# Reading a nanobody interface on a phage integrase domain

A histidine stands at the start of a helix on the target, the N-terminal SAM-like domain of a phage integrase from Actinomycetes. In the starting design, two framework phenylalanines of a nanobody rest against it, while the three CDR loops reach over a largely acidic surface nearby. Every structure and binding effect described here is computed, not measured.

Target sequence: MPLLDLDQLTADVSHIWAGFLRDWDRSLRSANYPETTRYNYLLAAVQLARYLAEHSPDPDADAAAEDPTEVTKAHVESFQAWMIETRSASTALNKHKGLQQFFK

Starting nanobody: QVQLQESGGGLVQAGGSLRLSCVASGRIPDTTIMVWFRQAPGKERKFVAAIGRKSTRYAESVKGRFTISRDNAKNTVHLQMNSLKPEDTAVYYCHSRHYRLGEEYWGKGTQVTVSS

In silico complex, binder last:
């Protein structure tokens, strides 16, 4: 059974987010990224989207939760700070790596 | 409370065009995603197209034939459907979701029938 099921992974994010993540997965496949790397990168982006919807104190997080083109550097930094506070610094750094690739 | 109302459905020959409209009865922020879904008889409701403030997305089956657009001044979203095929026959629903508030709104649907 494959680790990465994109439909399942993106089931609770907006259709705009899901579309961008599907395009990104296609790009990662064409660059020969292994499934585990693609899964971790895509999961980091999904977790950012969930953070923006559920935990961000930023009033414009509504737009970013709906559409990744509305995500700012401040949104990502807020997510990283939240991850450090609630998880660990190493987890936050690993997810930030994937997010840097997504938004470049 | 937002209420959504679709219009513009009807019977059309294959290869023809229709333009659907969805009018909201309250202000919807331009950052809120508006989505078209469709449901053929006996089938599950399926994604067709979505529009946010800056972005649009389409189901693969409609890319290049359908265009979603938004007129925020009129609280209206349109779906221009070109090169219609019999498999496009369905009830088309307008949908809005406010992600942070967990609020979800559906229109009543408009029937599109494409005859061969």
């Amino acid at each position: 059974m494959p680790l990465l099921d994109l439909d399942q992974l993106t089931a609770d994010v907006s259709h705009i987010w899901a579309g961008f993540l599907r395009d990104w997965d296609r790009s990662l496949r064409s660059a020969n990224y292994p499934e585990t790397t693609r899964y971790n990168y895509l999961l980091a982006a999904v977790q950012l989207a969930r953070y923006l919807a559920e935990h961000s104190p930023d009033p414009d997080a509504d737009a970013a939760a709906e559409d990744p083109t509305e995500v700012t550097k401040a949104h990502v930094e807020s997510f990283q700070a939240w991850m450090i506070e609630t998880r660990s610094a190493s987890t936050a750094l690993n997810k930030h790596k994937g997010l840097q690739q997504f938004f470049k | 409370q937002v209420q959504l109302q679709e219009s513009g459905g009807g019977l059309v020959q294959a290869g023809g065009s229709l333009r659907l409209s969805c009018v909201a009865s309250g202000r919807i922020p331009d950052t809120t995603i508006m989505v078209w879904f469709r449901q053929a008889p006996g089938k599950e409701r399926k994604f067709v197209a979505a529009i946010g403030r800056k972005s649009t997305r389409y189901a693969e089956s409609v890319k290049g034939r359908f265009t979603i657009s938004r007129d925020n001044a009129k609280n209206t979203v349109h779906l221009q459907m070109n090169s219609l095929k019999p498999e496009d026959t369905a009830v088309y629903y307008c949908h809005s979701r406010h992600y942070r508030l967990g609020e979800e709104y559906w229109g009543k649907g408009t029937q599109v029938t494409v005859s061969s």

Numbering runs sequentially along each chain and follows no antibody scheme. Mutations are always in the binder, and each candidate is compared with the incumbent, the best design so far.

## CDR2 and the adjoining CDR1

What happens with G52H and S55M together? In CDR2, G52 grazes target I16 and D67, while S55 lies against I16 and F20 and hydrogen-bonds to D67.

Result: Predicted binding is far weaker, and no reliable pose emerges. Both side chains grow and the serine hydroxyl disappears, so crowding or a lost hydrogen bond could be responsible.

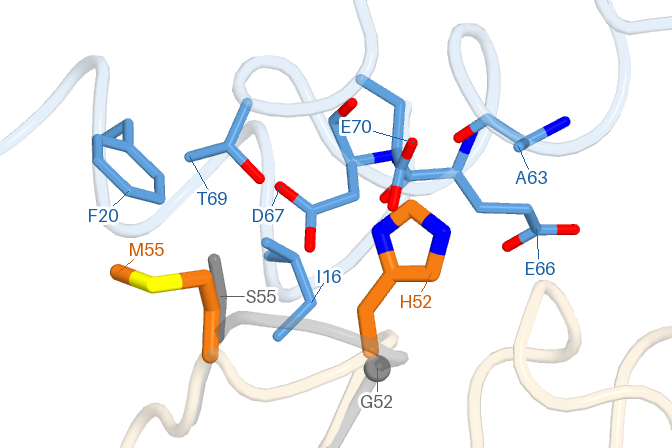
S55M and G52H laid onto the incumbent's pose near target I16, F20 and D67, with old side chains gray, new ones orange and target residues blue. Dashes in these pictures mark polar contacts in a single prediction; only those that persist from model to model count as bonds in the text.

How do I33V and R53P fare? I33 in CDR1 contacts target I16 and E66, and R53 in CDR2 forms a salt bridge with target E70.

Result: The pair is predicted to stabilize the complex and becomes the incumbent. V33 keeps both contacts, while P53 trades the salt bridge for packing against target A63, E66 and D67. The backbones of binder K54 and R100 gain hydrogen bonds to target D67 and E66, respectively, although binder A50 and S55 leave target I16. Smaller side chains may let the loops settle closer, but neither mutation can be credited separately.

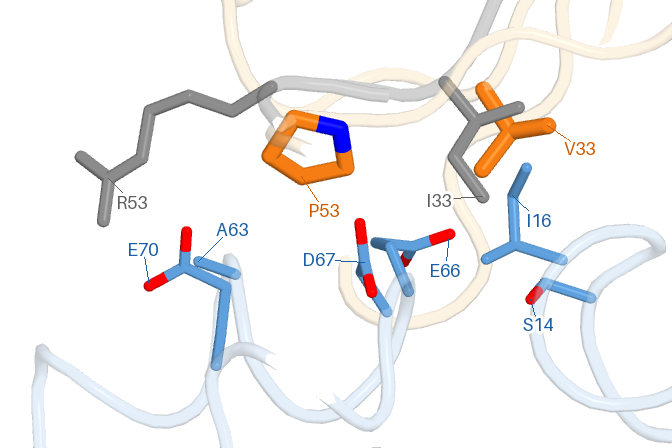
R53P and I33V beside target I16, A63, E66, D67 and E70.

## CDR3 and its partner loops

What does R100I do? This CDR3 arginine hydrogen-bonds to the backbone of target L52, S56 and D58, rests against A53, A61 and D62, and forms a salt bridge with D62. Its own backbone bonds to target E66.

Result: The calculation strongly disfavors it and finds no dependable pose. Isoleucine lacks the reach, charge and hydrogen-bond donors that probably anchor arginine here.

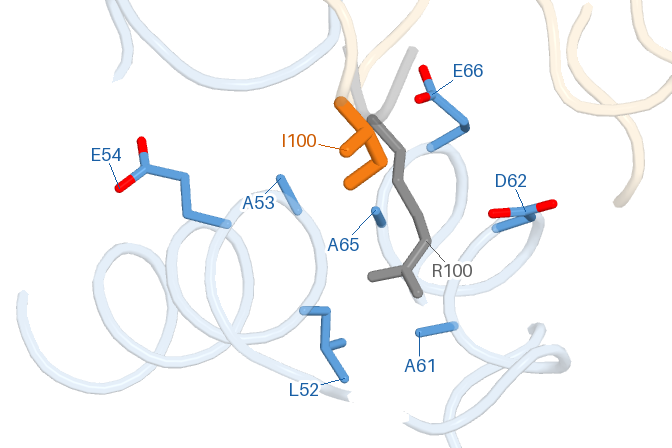
R100I laid onto the incumbent's pose near target L52, A53, A61 and D62.

What about S55R with R100E? Binder S55 now touches target F20 and hydrogen-bonds to D67 and T69, while R100 holds the network around target D62.

Result: This candidate is much less likely to bind, by the model, and its placement is uncertain. Glutamate would face a like charge and cannot donate bonds to backbone carbonyls. Arginine may also be too large for position 55.

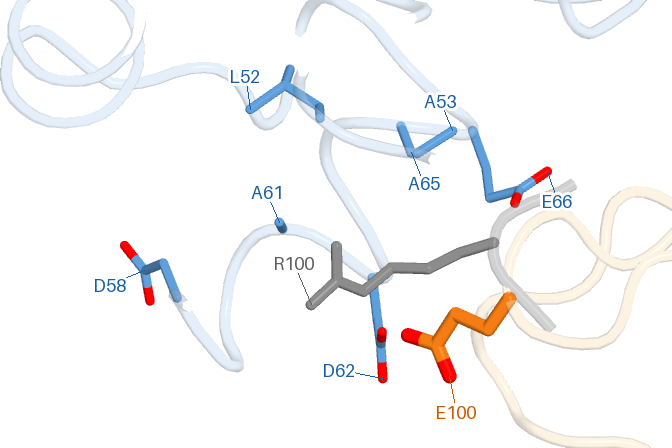
R100E laid onto the incumbent's pose near target L52, D58 and D62.

How does I51Y combine with R100I? I51 in CDR2 only brushes target I16, whereas R100 reaches target D62 and the nearby backbone.

Result: The combination is predicted to destabilize the complex severely, leaving no convincing pose. R100I does that alone, so we learn little about tyrosine at 51.

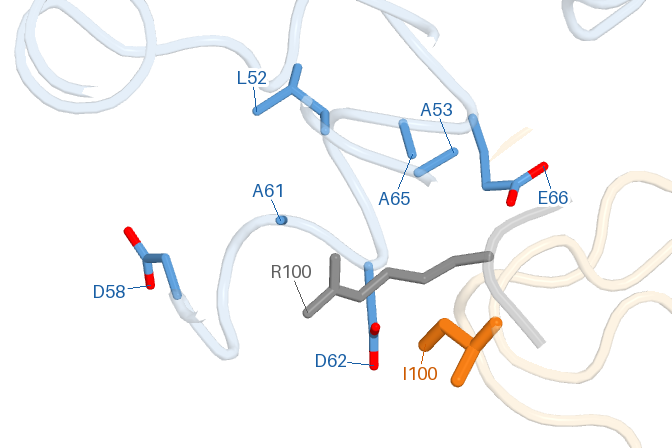
R100I laid onto the incumbent's pose near target A53, D58 and D62.

What follows from V33R and Y99F? Binder V33 sits against target I16 and E66. Y99 in CDR3 covers target D12, V13, S14 and E66, and hydrogen-bonds to the V13 backbone and, through its own backbone, to E66.

Result: Predicted binding is much weaker, with no settled pose. A long, charged arginine may not fit beside target I16, though this pair cannot separate that from the loss of the tyrosine hydroxyl.

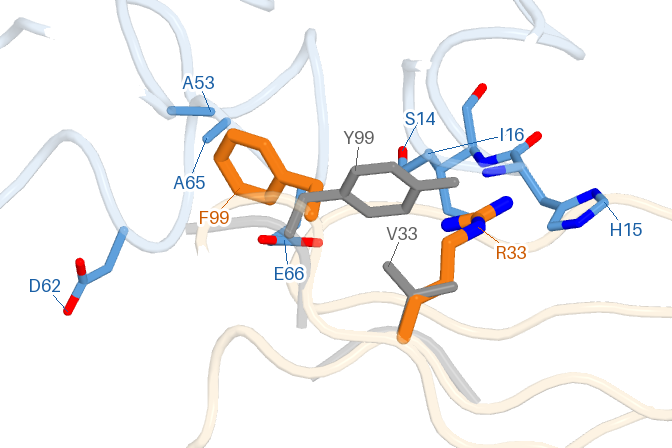
Y99F and V33R laid onto the incumbent's pose near target S14, I16 and E66.

And if Y99F comes with H98N? In CDR3, H98 touches and hydrogen-bonds to target E66, while Y99 lies along target D12 to S14.

Result: The calculation favors this pair, and both mutations carry forward. F99 keeps the ring's packing and the backbone bond to target E66 but loses the bond to V13. N98 only skims target E66, binder V33 gains target S14, and binder P53 leaves E66. These contacts do not readily explain the gain. Since phenylalanine is acceptable here, V33R looks the likelier problem in the preceding candidate.

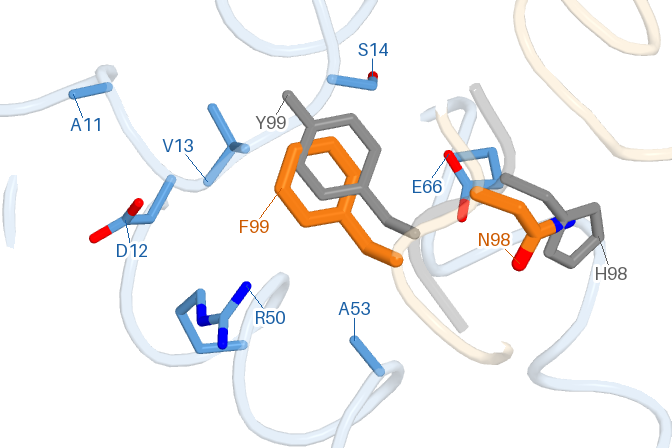
Y99F and H98N beside target D12, V13, S14 and E66.

Where do N98S and F99Y lead? Binder N98 has only slight contact with target E66. F99 packs against target D12 to S14 and E66, with a backbone hydrogen bond to E66.

Result: They are predicted to destabilize the complex greatly. S98 still grazes target E66, and Y99 regains the V13 bond but loses both contacts with E66. The loop may have shifted, through either mutation or both.

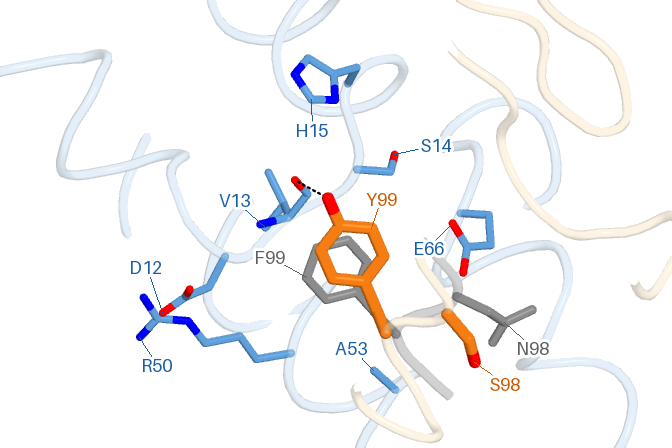
F99Y and N98S beside target D12, V13, S14 and E66.

## The CDR1 and CDR2 side of the site

Does T31S change anything? T31 in CDR1 rests on target D62 and A63.

Result: Predicted binding is about the same, and the incumbent stays. Serine keeps both contacts, suggesting that threonine's methyl group adds little.

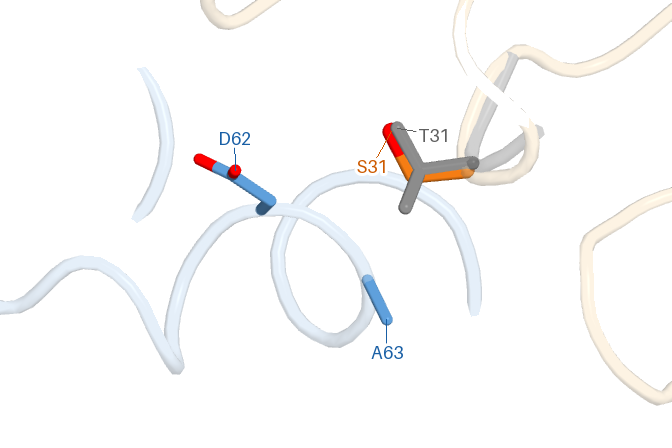
T31S beside target D62 and A63.

What of T31I with K54N? Binder T31 touches target D62 and A63. K54 in CDR2 lies against target E70, and its backbone bonds to D67.

Result: By the model, the pair is far less likely to bind, and it finds no clear position. Isoleucine puts a larger nonpolar group beside an aspartate, and asparagine removes a positive charge near a glutamate. Either could be costly.

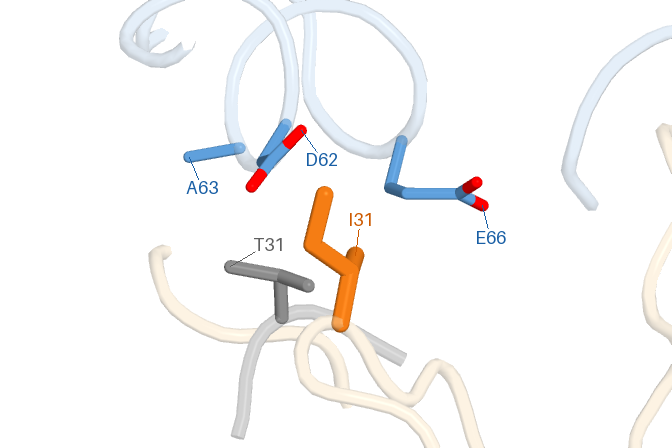
T31I laid onto the incumbent's pose near target D62, A63 and E66.

Suppose the pair is T31S and K54R? The same contacts are involved: binder T31 with target D62 and A63, and binder K54 with target D67 and E70.

Result: It is heavily disfavored by the calculation, with no trustworthy pose. T31S alone is neutral on this incumbent, which points to K54R or its combination with serine. Positive charge is evidently not enough, and arginine's broad tip may fit less well than lysine's.

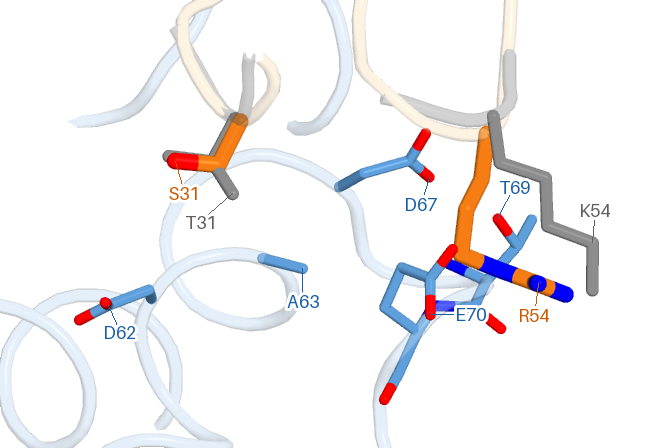
K54R and T31S laid onto the incumbent's pose near target D62, A63, D67 and E70.

What can P29H do? P29 in CDR1 makes no consistent contact with the target.

Result: Predicted binding is stronger, and H29 joins the incumbent. The histidine just reaches target D62, while binder F99 stops packing against target E66. So faint a new contact hardly explains the gain; removing proline may let CDR1 take a more suitable shape.

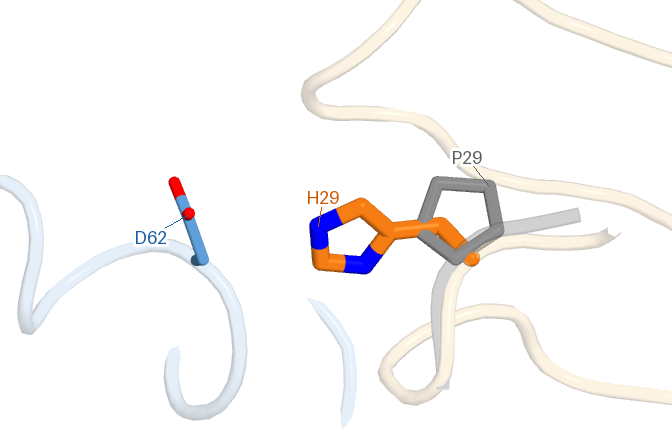
P29H beside target D62.

How is G52Y received on its own? Binder G52 lightly touches target I16 and D67.

Result: It is predicted to destabilize the complex sharply, and no reliable pose remains. Both rings tried here, histidine and tyrosine, appear in poorly rated candidates. Space is probably tight, or the loop needs a backbone shape that glycine allows.

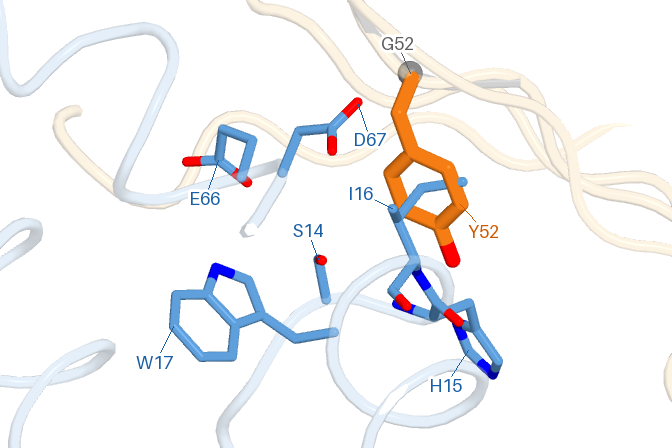
G52Y laid onto the incumbent's pose near target I16, E66 and D67.

## Across CDR2 and CDR3

What happens when K54D accompanies F99K? Binder K54 contacts target D67 and E70. F99 covers target D12 to S14 and keeps its backbone bond to E66.

Result: The model makes binding much less likely and cannot place the nanobody with confidence. Aspartate would sit near two acidic residues, and lysine offers no flat ring, so both mutations are suspect.

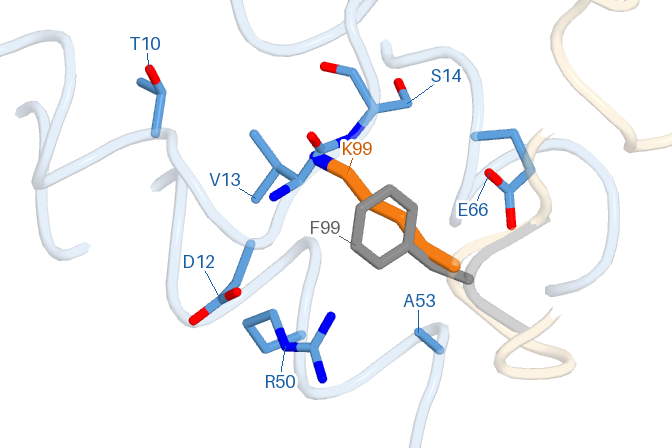
F99K laid onto the incumbent's pose near target D12, V13, S14 and E66.

How about P53R with F99L? Binder P53 nestles against target A63 and D67, and F99 lies along target D12 to S14.

Result: Predicted binding is weaker. R53 restores the salt bridge with target E70, L99 moves to target A65 and E66, and binder R97 bonds to the target V13 backbone. However, the backbone bonds from binder K54 and R100 to target D67 and E66 vanish. These first appeared in the candidate that introduced P53, hinting that proline supports them, although F99L may share in the loss.

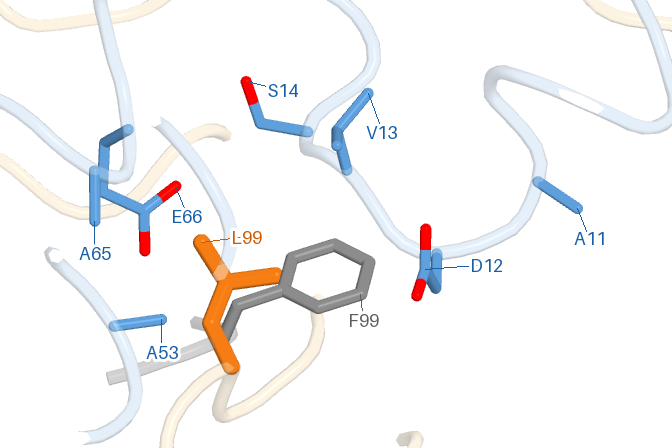
F99L beside target V13, S14, A65 and E66.

What does F99Y do alone? Binder F99 packs along target D12 to S14, with its backbone bonded to E66.

Result: The calculation rates it about level with the incumbent, so F99 stays. Tyrosine keeps those contacts and adds the bond to the target V13 backbone, so the ring seems to matter more than the hydroxyl. This casts suspicion on N98S in the earlier pairing with F99Y, though that design lacked H29.

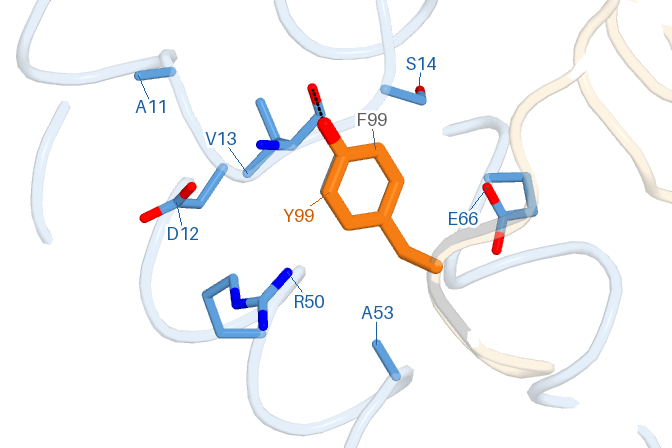
F99Y beside target D12, V13, S14 and E66.

What comes of R57W and R97Y? R57 in CDR2 stretches across target I16, G19 and F20, bonds to the G19 backbone and forms a salt bridge with D23. R97 in CDR3 merely grazes target E66.

Result: The pair is strongly disfavored by the calculation and yields no credible pose. Tryptophan cannot supply the salt bridge, a plausible cause, but R97Y also removes a positive charge and may contribute.

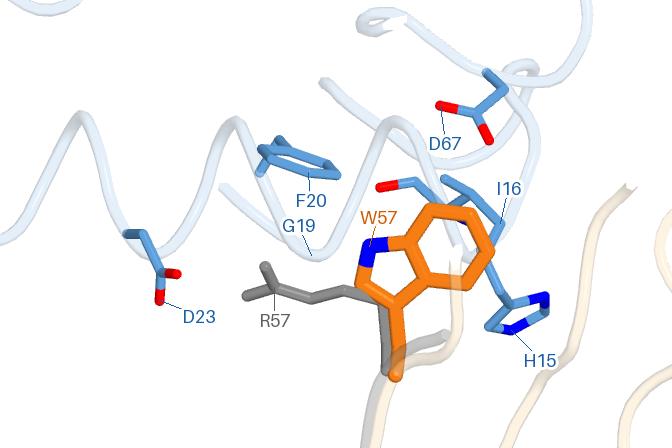
R57W laid onto the incumbent's pose near target I16, G19, F20 and D23.

## What this target wants

The best design carries P29H, I33V, R53P, H98N and Y99F. Its predicted binding is far stronger than that of the start, and its interface is modelled with confidence.

Final nanobody: QVQLQESGGGLVQAGGSLRLSCVASGRIHDTTVMVWFRQAPGKERKFVAAIGPKSTRYAESVKGRFTISRDNAKNTVHLQMNSLKPEDTAVYYCHSRNFRLGEEYWGKGTQVTVSS

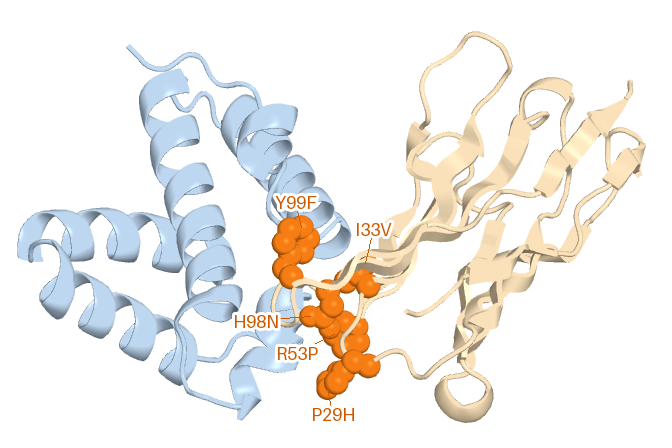
The whole final complex, with the target pale blue, the binder pale orange and side chains that differ from the start as orange spheres.

The predictions favor arginine at binder position 100, pairing with target D62 and bonding to the nearby backbone. They favor an aromatic ring at 99, either phenylalanine or tyrosine, along target D12 to S14. Binder V35, F37 and F47 surround target H15, though no candidate tests them.

In CDR2, the favored design has glycine at 52, proline at 53, lysine at 54 beside target E70, a small hydroxyl at 55 for target D67 and T69, and arginine at 57 for target D23. It also has a compact valine at 33 against target I16, histidine at 29 and asparagine at 98, while threonine and serine serve about equally at 31. Apart from 29, 31 and 52, these preferences rest on paired mutations and are less certain.

The predictions argue against bulk at 52 and against replacing R100, and more tentatively against long side chains at 33 and 55 or acidic ones facing target D62 and E70. Although the surface is acidic, every candidate that introduces an arginine is disfavored, so positive charge appears useful only where its shape also fits.